A minibinder for adenosylcobinamide kinase, one change at a time

Our target is adenosylcobinamide kinase from Paenibacillus, an enzyme of coenzyme B12 biosynthesis. The site on it is built mostly from helices and loops, and it offers a mixture of hydrophobic, aromatic and charged side chains.

Here is the target's sequence: MKVLVTGGARSGKSTFAEQLAMRLSDQGIYIATSRIWDTEMEQRVEIHRRQRSESGFSWETVEEPLALAERLTELKRRPDIRSGRAPAVLVDCLTLWLTNHLLEEEKEEEKEQPAQSEERAEAEEAEEANSQAAGLRGSLESAMNDLEEAAADFPSPIIFVTNEVGSGIVPAYPLGRRFRDEAGRMNQRMAQLCERKFWVVSGVPVDLNKVSFAWEDL

And here is our starting design, a minibinder of 63 residues with three helices: SAKGLSPAEMRFIAKASFILNIIEGADEGLTLEEFEEVLKDYLKKNFGFTREETQALFDEEAQ

Folding the sequences together gives this model.
């Protein structure tokens, strides 16, 4: 079962996703996509420690900021993932995974500037120009396609956490506009892939499958 | 700068934090000025950036 959990910042979406994982299995695999160690990450680690001590539910933490599709493909091969008591997989979150890819693209664009060692810069420039000619968006597009393929037949419960990208993102910043546009496309694609979709607002999960419009009902 | 972070690491942290916090700012209806203050406080609290360092990185992003 593939599940998408979306919501605004501080909506309770991660808490709901964890509670859902705990209902779907007696153990979990937590895939962390953050490259940033902030206060929220510290709190998450403490919550996982408390859950183990209080309920016996354990999280195996996997750090994967970029190669999510490859990581899911590796997990598919594990005997426990294919078992009748498979752990629930929780990807926290697609928002930061997308961010990491956008920042990697930005680094590659900066390397196209002529300011590095002569021989290495020339070789890398030619290779990058060929990738850029195939489409700068193609690198992220390939990552999205690979993720969809790796997730499509995933044998255990898998939950993807993302952010609802509202119309209120400040458009004055090019990176913010790029992120808003790419996140909107990613969320639509992942919603098509996942059988279950929840929108969490103010700590209240809304089952989108139960309330969504179907053209057949028109 | 905080905790021996290189300039490249500081730029990465600032850009990733910018995206993370702009989502929150949009959800809360913050003005641009209010968002800038939130980002400065976040980077100072979590990574020890000075407000001047954050402003310099913010000015780079606005271009």
């Amino acid at each position: 079962m593939k599940v998408l959990v979306t919501g605004g910042a501080r909506s309770g979406k991660s808490t709901f996703a964890e509670q859902l994982a705990m209902r779907l299995s007696d153990q979990g695999i937590y895939i962390a996509t953050s490259r940033i160690w902030d206060t929220e990450m510290e709190q998450r680690v403490e919550i996982h420690r408390r859950q183990r001590s209080e309920s016996g539910f354990s999280w195996e933490t996997v750090e994967e900021p970029l190669a999510l599709a490859e990581r899911l493909t590796e997990l598919k091969r594990r005997p426990d993932i294919r078992s009748g008591r498979a752990p629930a997989v929780l990807v926290d979150c697609l928002t930061l995974w997308l961010t990491n890819h956008l920042l990697e693209e930005e680094k590659e664009e900066e390397k196209e500037q002529p300011a590095q060692s002569e021989e290495r810069a020339e070789a890398e420039e030619a290779e990058e120009a060929n990738s850029q000619a195939a489409g700068l968006r193609g690198s992220l597009e390939s990552a999205m396609n690979d993720l969809e393929e790796a997730a499509a037949d995933f044998p255990s419960p898998i939950i993807f956490v993302t952010n609802e990208v509202g119309s209120g993102i400040v458009p004055a910043y090019p990176l913010g506009r790029r992120f808003r546009d790419e996140a909107g496309r990613m969320n639509q694609r992942m919603a098509q892939l996942c059988e279950r979709k929840f929108w969490v607002v103010s700590g209240v999960p809304v089952d989108l499958n139960k309330v969504s419009f179907a053209w057949e009902d028109l | 700068s905080a905790k021996g972070l290189s300039p490249a690491e500081m730029r990465f942290i600032a850009k990733a934090s910018f995206i993370l916090n702009i989502i929150e700012g949009a959800d809360e209806g913050l003005t641009l000025e209010e968002f800038e203050e939130v980002l400065k406080d976040y980077l100072k609290k979590n990574f020890g950036f000075t407000r001047e360092e954050t402003q310099a990185l913010f000015d780079e992003e606005a271009q």

Every structure and outcome we discuss is computed, not measured. Each variant makes one change to the best design so far, which we call the baseline, and is compared with it.

We begin with G25H, in the binder's first helix. We cannot say what the glycine touches, because the starting design has no reliable placement on the target. The change is predicted to boost binding greatly, and this variant becomes the baseline. H25 only grazes the target's I169, so direct contact hardly explains the gain. Glycine is very flexible, and replacing it may steady the end of the helix.

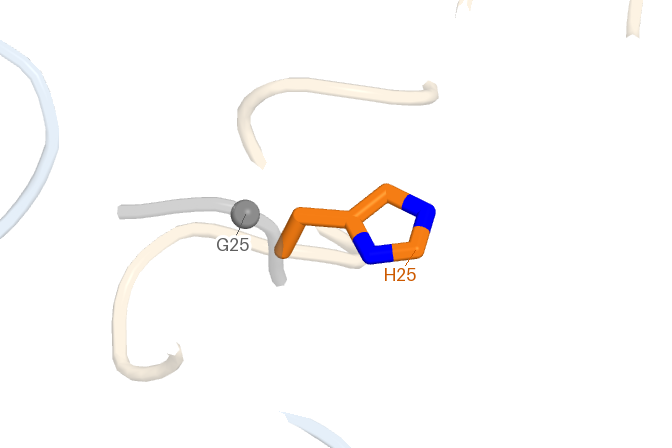
G25H, with no target residue near enough to draw; close-ups show the old side chain in gray, the new one in orange and target residues in blue. In every panel, a dashed line is a polar contact in that particular model; the description keeps to bonds found in a majority of the models.

In the second helix, L32E puts an acid in place of a leucine that brushes the target's A172 and Y173. Predicted affinity is about the same, and we keep the leucine. The glutamate rests against A172, which suggests that the carbon portion of its side chain can stand in for so light a contact.

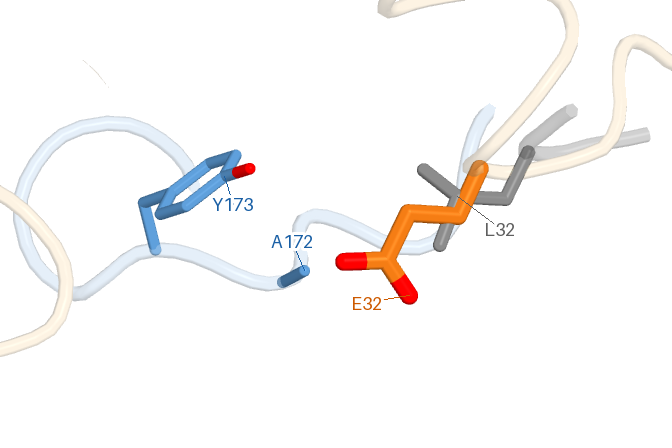
L32E beside the target's A172 and Y173.

One turn along, E36R reverses the charge of a glutamate that hydrogen bonds to the target's Y173. This variant ranks far lower. The binder no longer has a dependable position, so there are no new contacts to inspect. Glutamate can accept a hydrogen bond from a tyrosine hydroxyl, whereas arginine's side chain is a donor, so the change may remove a bond that helps locate the binder.

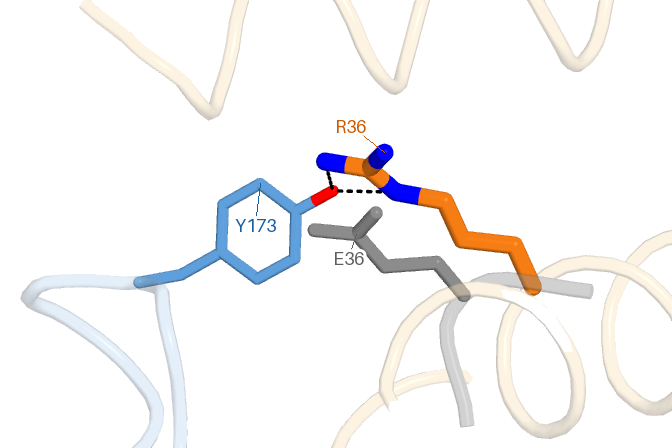
E36R with the target's Y173.

Back in the first helix, K15 forms salt bridges with the target's E106 and E110 and lies against its L175. K15R, which keeps the positive charge, is predicted to diminish binding sharply. The arginine retains E106 and L175 and reaches L103, but the bridge to E110 is gone. The binder's F12 and A16 also leave the target's W37 as other contacts shift. Lysine probably fits between the two acids in a way that arginine's broad, flat tip cannot.

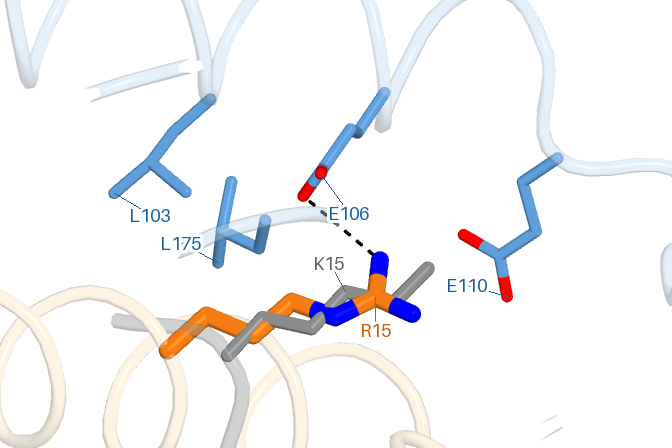
K15R among the target's L103, E106, E110 and L175.

Next is I19M. The isoleucine nestles in a largely hydrophobic patch formed by the target's T99, L103, L175 and F179. With methionine, predicted affinity is far lower. The new side chain misses L103, and despite some new contacts elsewhere, the binder's F12 loses W37 and L103 and its R11 loses the salt bridge to E110. The likely lesson is about shape: a compact, branched residue seats this helix better than a long, flexible one.

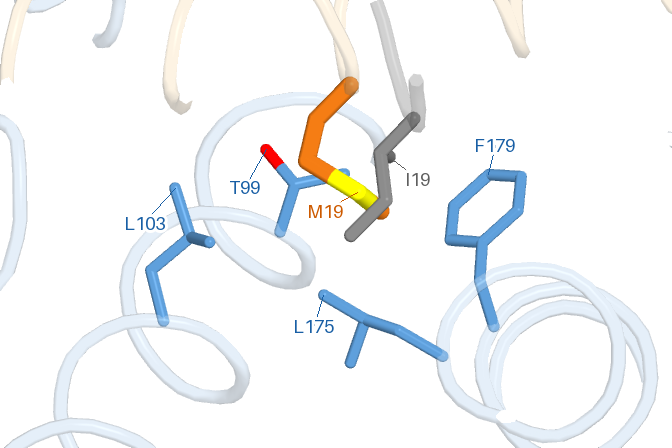
I19M with the target's T99, L103, L175 and F179.

N46D turns an amide into an acid in the second helix, where the asparagine just reaches the target's D38. The variant ranks lower. The aspartate sits against D38, bringing two negative charges together, and the binder's I19 slips off the target's L103. Repulsion is the natural explanation.

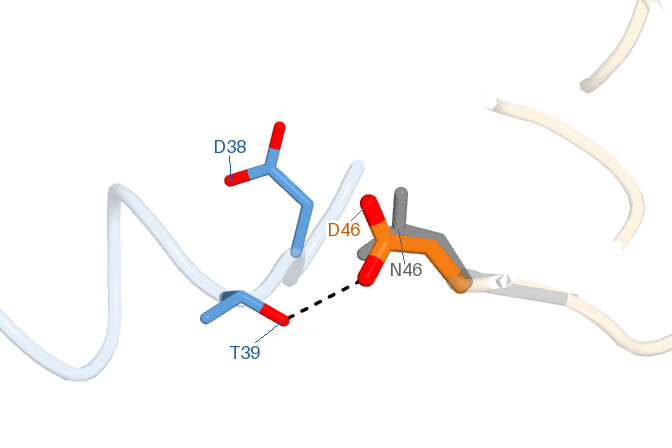
N46D near the target's D38 and T39, with the old binder laid onto the new pose.

Now consider E24W, in the first helix. The glutamate holds the target's R10 through both a salt bridge and a backbone hydrogen bond. Predicted affinity is much lower after the change. Tryptophan lies against the target's E40 instead, and the binder's F12 and A26 lose touch with W37 and V165. A large neutral ring apparently cannot make up for the charge pairing.

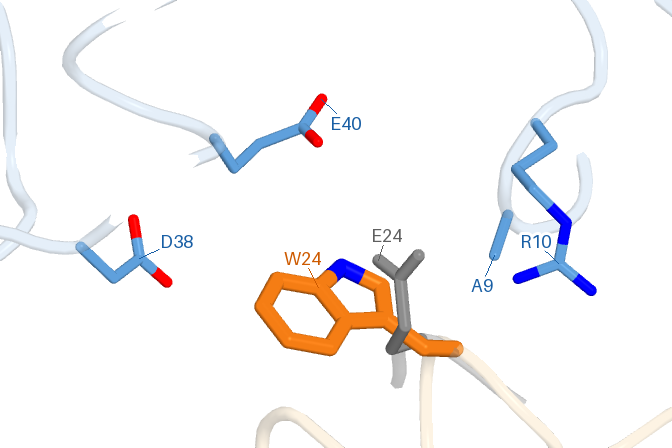
E24W with the target's A9, R10, D38 and E40.

In the third helix, F58L replaces a phenylalanine that leans on the target's Y173. This variant ranks higher and becomes the baseline, now carrying H25 and L58. Leucine leans on the same tyrosine, while the binder's A26 loses its contact with the target's V165. The smaller side chain may fit more comfortably, but the contacts alone do not explain the gain.

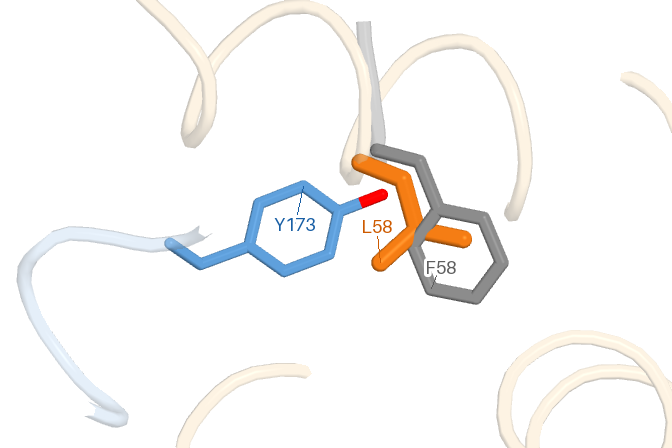
F58L beside the target's Y173.

F47Y adds a hydroxyl to a ring in the second helix that rests on the target's W37. Predicted binding is essentially unchanged, so phenylalanine stays. The tyrosine hydrogen bonds to the backbone of W37 and meets D38, and the binder's F35 picks up the target's I169. This looks like an even trade, perhaps because a hydroxyl must give up water to make its new bond.

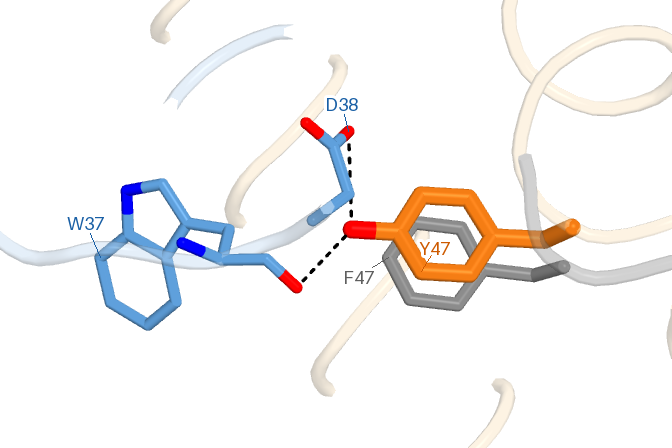
F47Y with the target's W37 and D38.

E61V puts a short hydrophobic residue in the third helix, replacing a glutamate that lies along the target's Y173. It ranks far below the baseline. Valine still touches Y173, so the contacts offer no clear cause. Its short reach may matter, or its branching next to the backbone, which helices tend to disfavor.

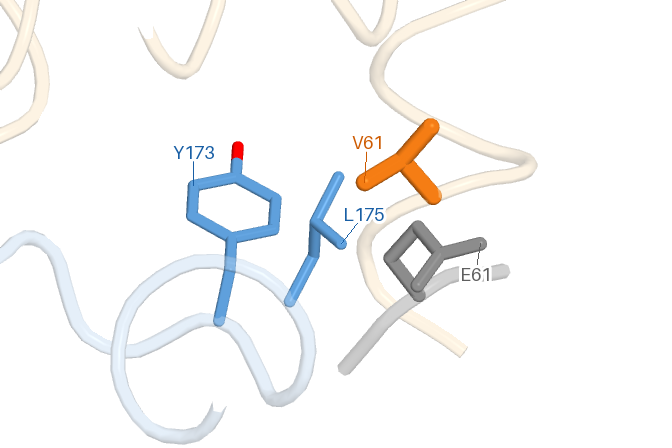
E61V with the target's Y173 and L175.

E61M replaces that same glutamate against Y173 with methionine. The change is predicted to boost binding, and it joins H25 and L58 in the baseline. Once again the partner is Y173. Since valine is hydrophobic too, removing the charge cannot be the whole story. Methionine plausibly keeps glutamate's reach and comfort in a helix while offering the ring a better packing surface.

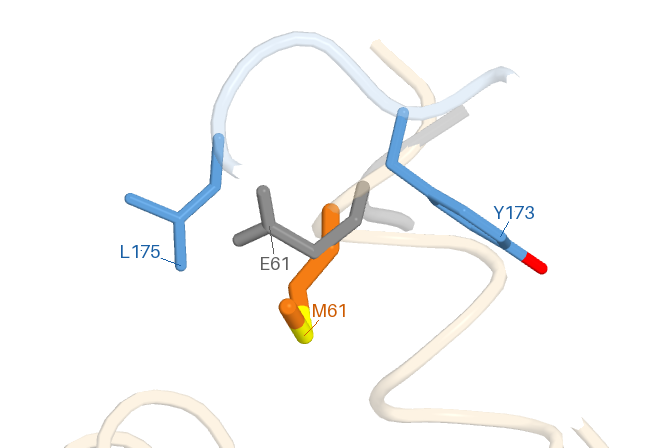
E61M with the target's Y173 and L175.

We return to position 47 with F47I. In this baseline, the phenylalanine only skims the target's W37. The variant ranks about level and is not carried forward. Isoleucine finds no lasting partner, the binder's L20 leaves the target's M41, and its Y42 and N46 lose interactions with D38. Taken with the tyrosine variant, this suggests that little depends on the ring at 47.

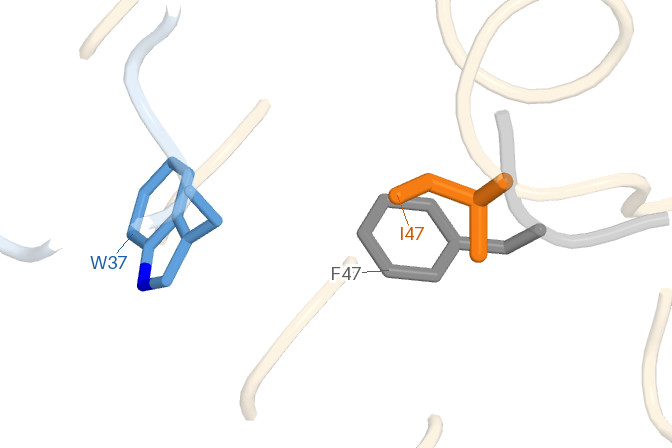
F47I beside the target's W37.

N46H exchanges the asparagine, which now sits against the target's D38, for histidine. Predicted affinity hardly moves, and the baseline stands. Histidine makes no consistent contact with the target, so the asparagine's contact is probably worth little.

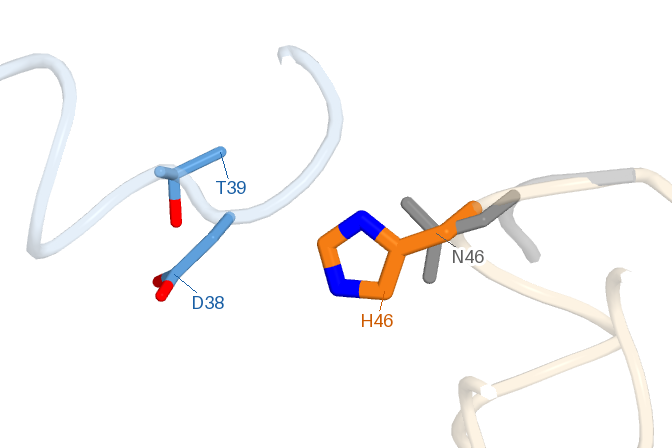
N46H near the target's D38 and T39.

In the loop after the first helix, A26T enlarges an alanine that lightly touches the target's G168 and I169. This is predicted to diminish binding. Threonine gains a hydrogen bond to the backbone of the target's G166, but the first helix rearranges its contacts: F12 and A16 trade the target's W37 for R35 and I36, and R11 loses its bridge to E110. The local bond may come at the price of shifting the helix.

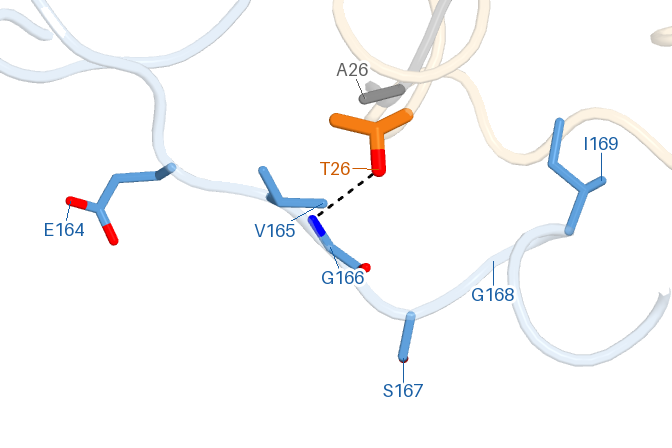
A26T alongside the target's residues E164 through I169.

Y42Q removes a tyrosine of the second helix that both hydrogen bonds to the target's D38 and presses against it. The ranking is much the same, and we retain the tyrosine. Glutamine has no stable contact, while the binder's N46 lets go of D38 and its F12 lets go of W37. So the D38 contacts seem dispensable, and losing F12's contact with W37 is unlikely by itself to explain the earlier drops.

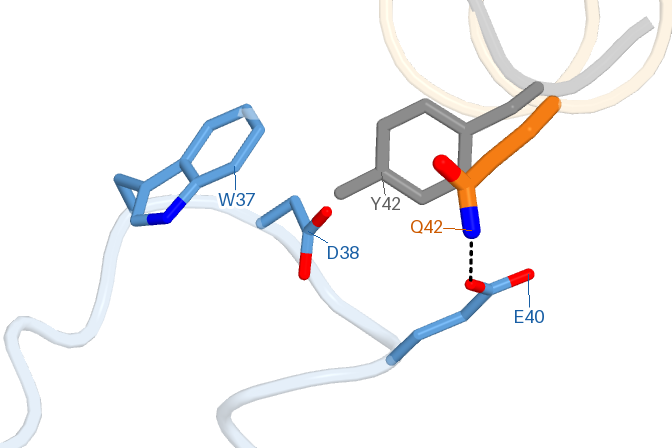
Y42Q with the target's W37, D38 and E40.

At the binder's amino terminus, S1G replaces a serine that has no persistent contact with the target. Predicted affinity holds steady, and so does the baseline. Glycine finds no partner either, as we might expect at a loose chain end.

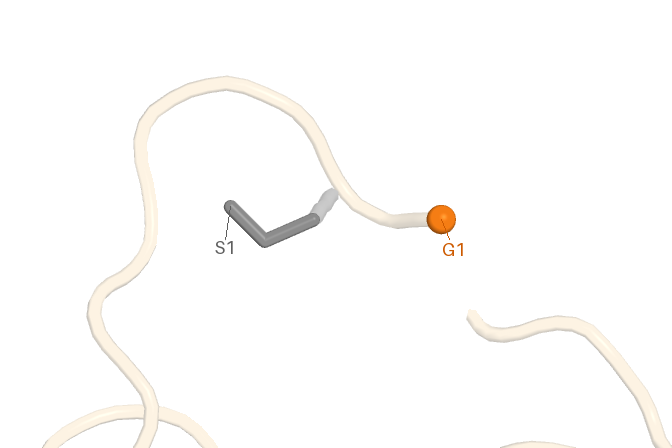
S1G, with no target residue near enough to draw.

N46R brings a positive charge to the position where asparagine meets the target's D38. It ranks about even with the baseline, which stays as it is. Arginine lies on the target's W37 and hydrogen bonds to that residue's backbone and to T39, but forms no salt bridge with D38. Meanwhile the binder's I19 loses L103 and its Y42 loses the bond to D38, so gains and losses may cancel. Of the replacements tried here, only the acid carries a clear cost.

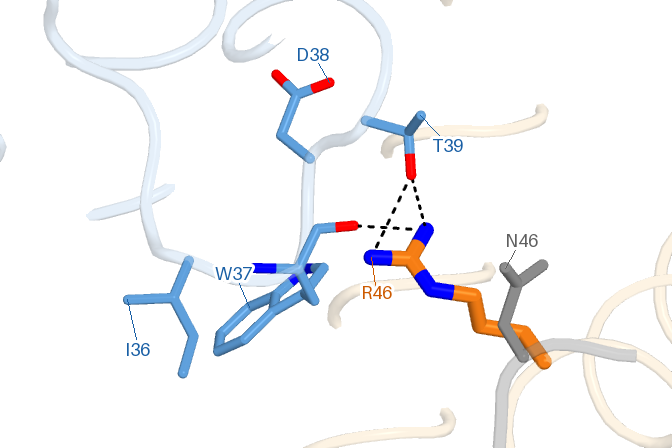
N46R with the target's I36, W37, D38 and T39.

D27F places an aromatic ring in the loop after the first helix, where the aspartate makes glancing contact with the target's A9. Predicted affinity is far lower. The phenylalanine settles against the target's S34 and L96, and the binder as a whole sits differently. The ring may find its hydrophobic contact only at the expense of the original arrangement.

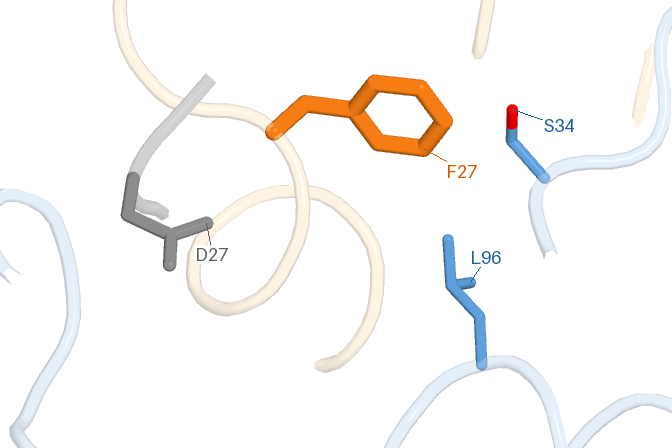
D27F with the target's S34 and L96, with the old binder laid onto the new pose.

The best design overall therefore carries G25H, F58L and E61M. It ranks far higher than the start, and its interface is predicted with confidence.

Its sequence is: SAKGLSPAEMRFIAKASFILNIIEHADEGLTLEEFEEVLKDYLKKNFGFTREETQALLDEMAQ

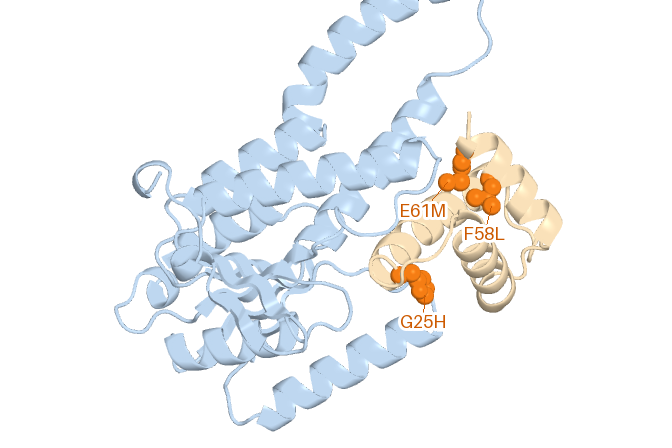
The whole final complex, with the target in pale blue, the binder in pale orange and the side chains changed by G25H, F58L and E61M as orange spheres.

So what does this target want from a binder? The predictions favor a first helix with a closely fitted hydrophobic face. The binder's F12, A16 and L20 gather around the target's W37, while its F18, I19, I22 and I23 cover the surface that includes L103, P171, L175 and F179, with isoleucine preferred to methionine at 19. Complementary charges flank that face: R11 and a lysine at 15 toward the target's acidic E106 and E110 patch, and E24 and E28 toward its R10. At the helix's end, histidine is favored over glycine at 25.

The other focus is the target's Y173. Here the predictions favor a hydrogen-bonding glutamate at binder position 36, leucine at 58 and a long, unbranched methionine at 61. Binder positions 1, 32, 42 and 47 tolerate the changes tried. What the predictions disfavor is an acid at 46 beside the target's D38, added bulk at 26 or 27 in the binder's loop, valine at 61, and changes that give up the salt bridges at 15 and 24 or the hydrogen bond at 36.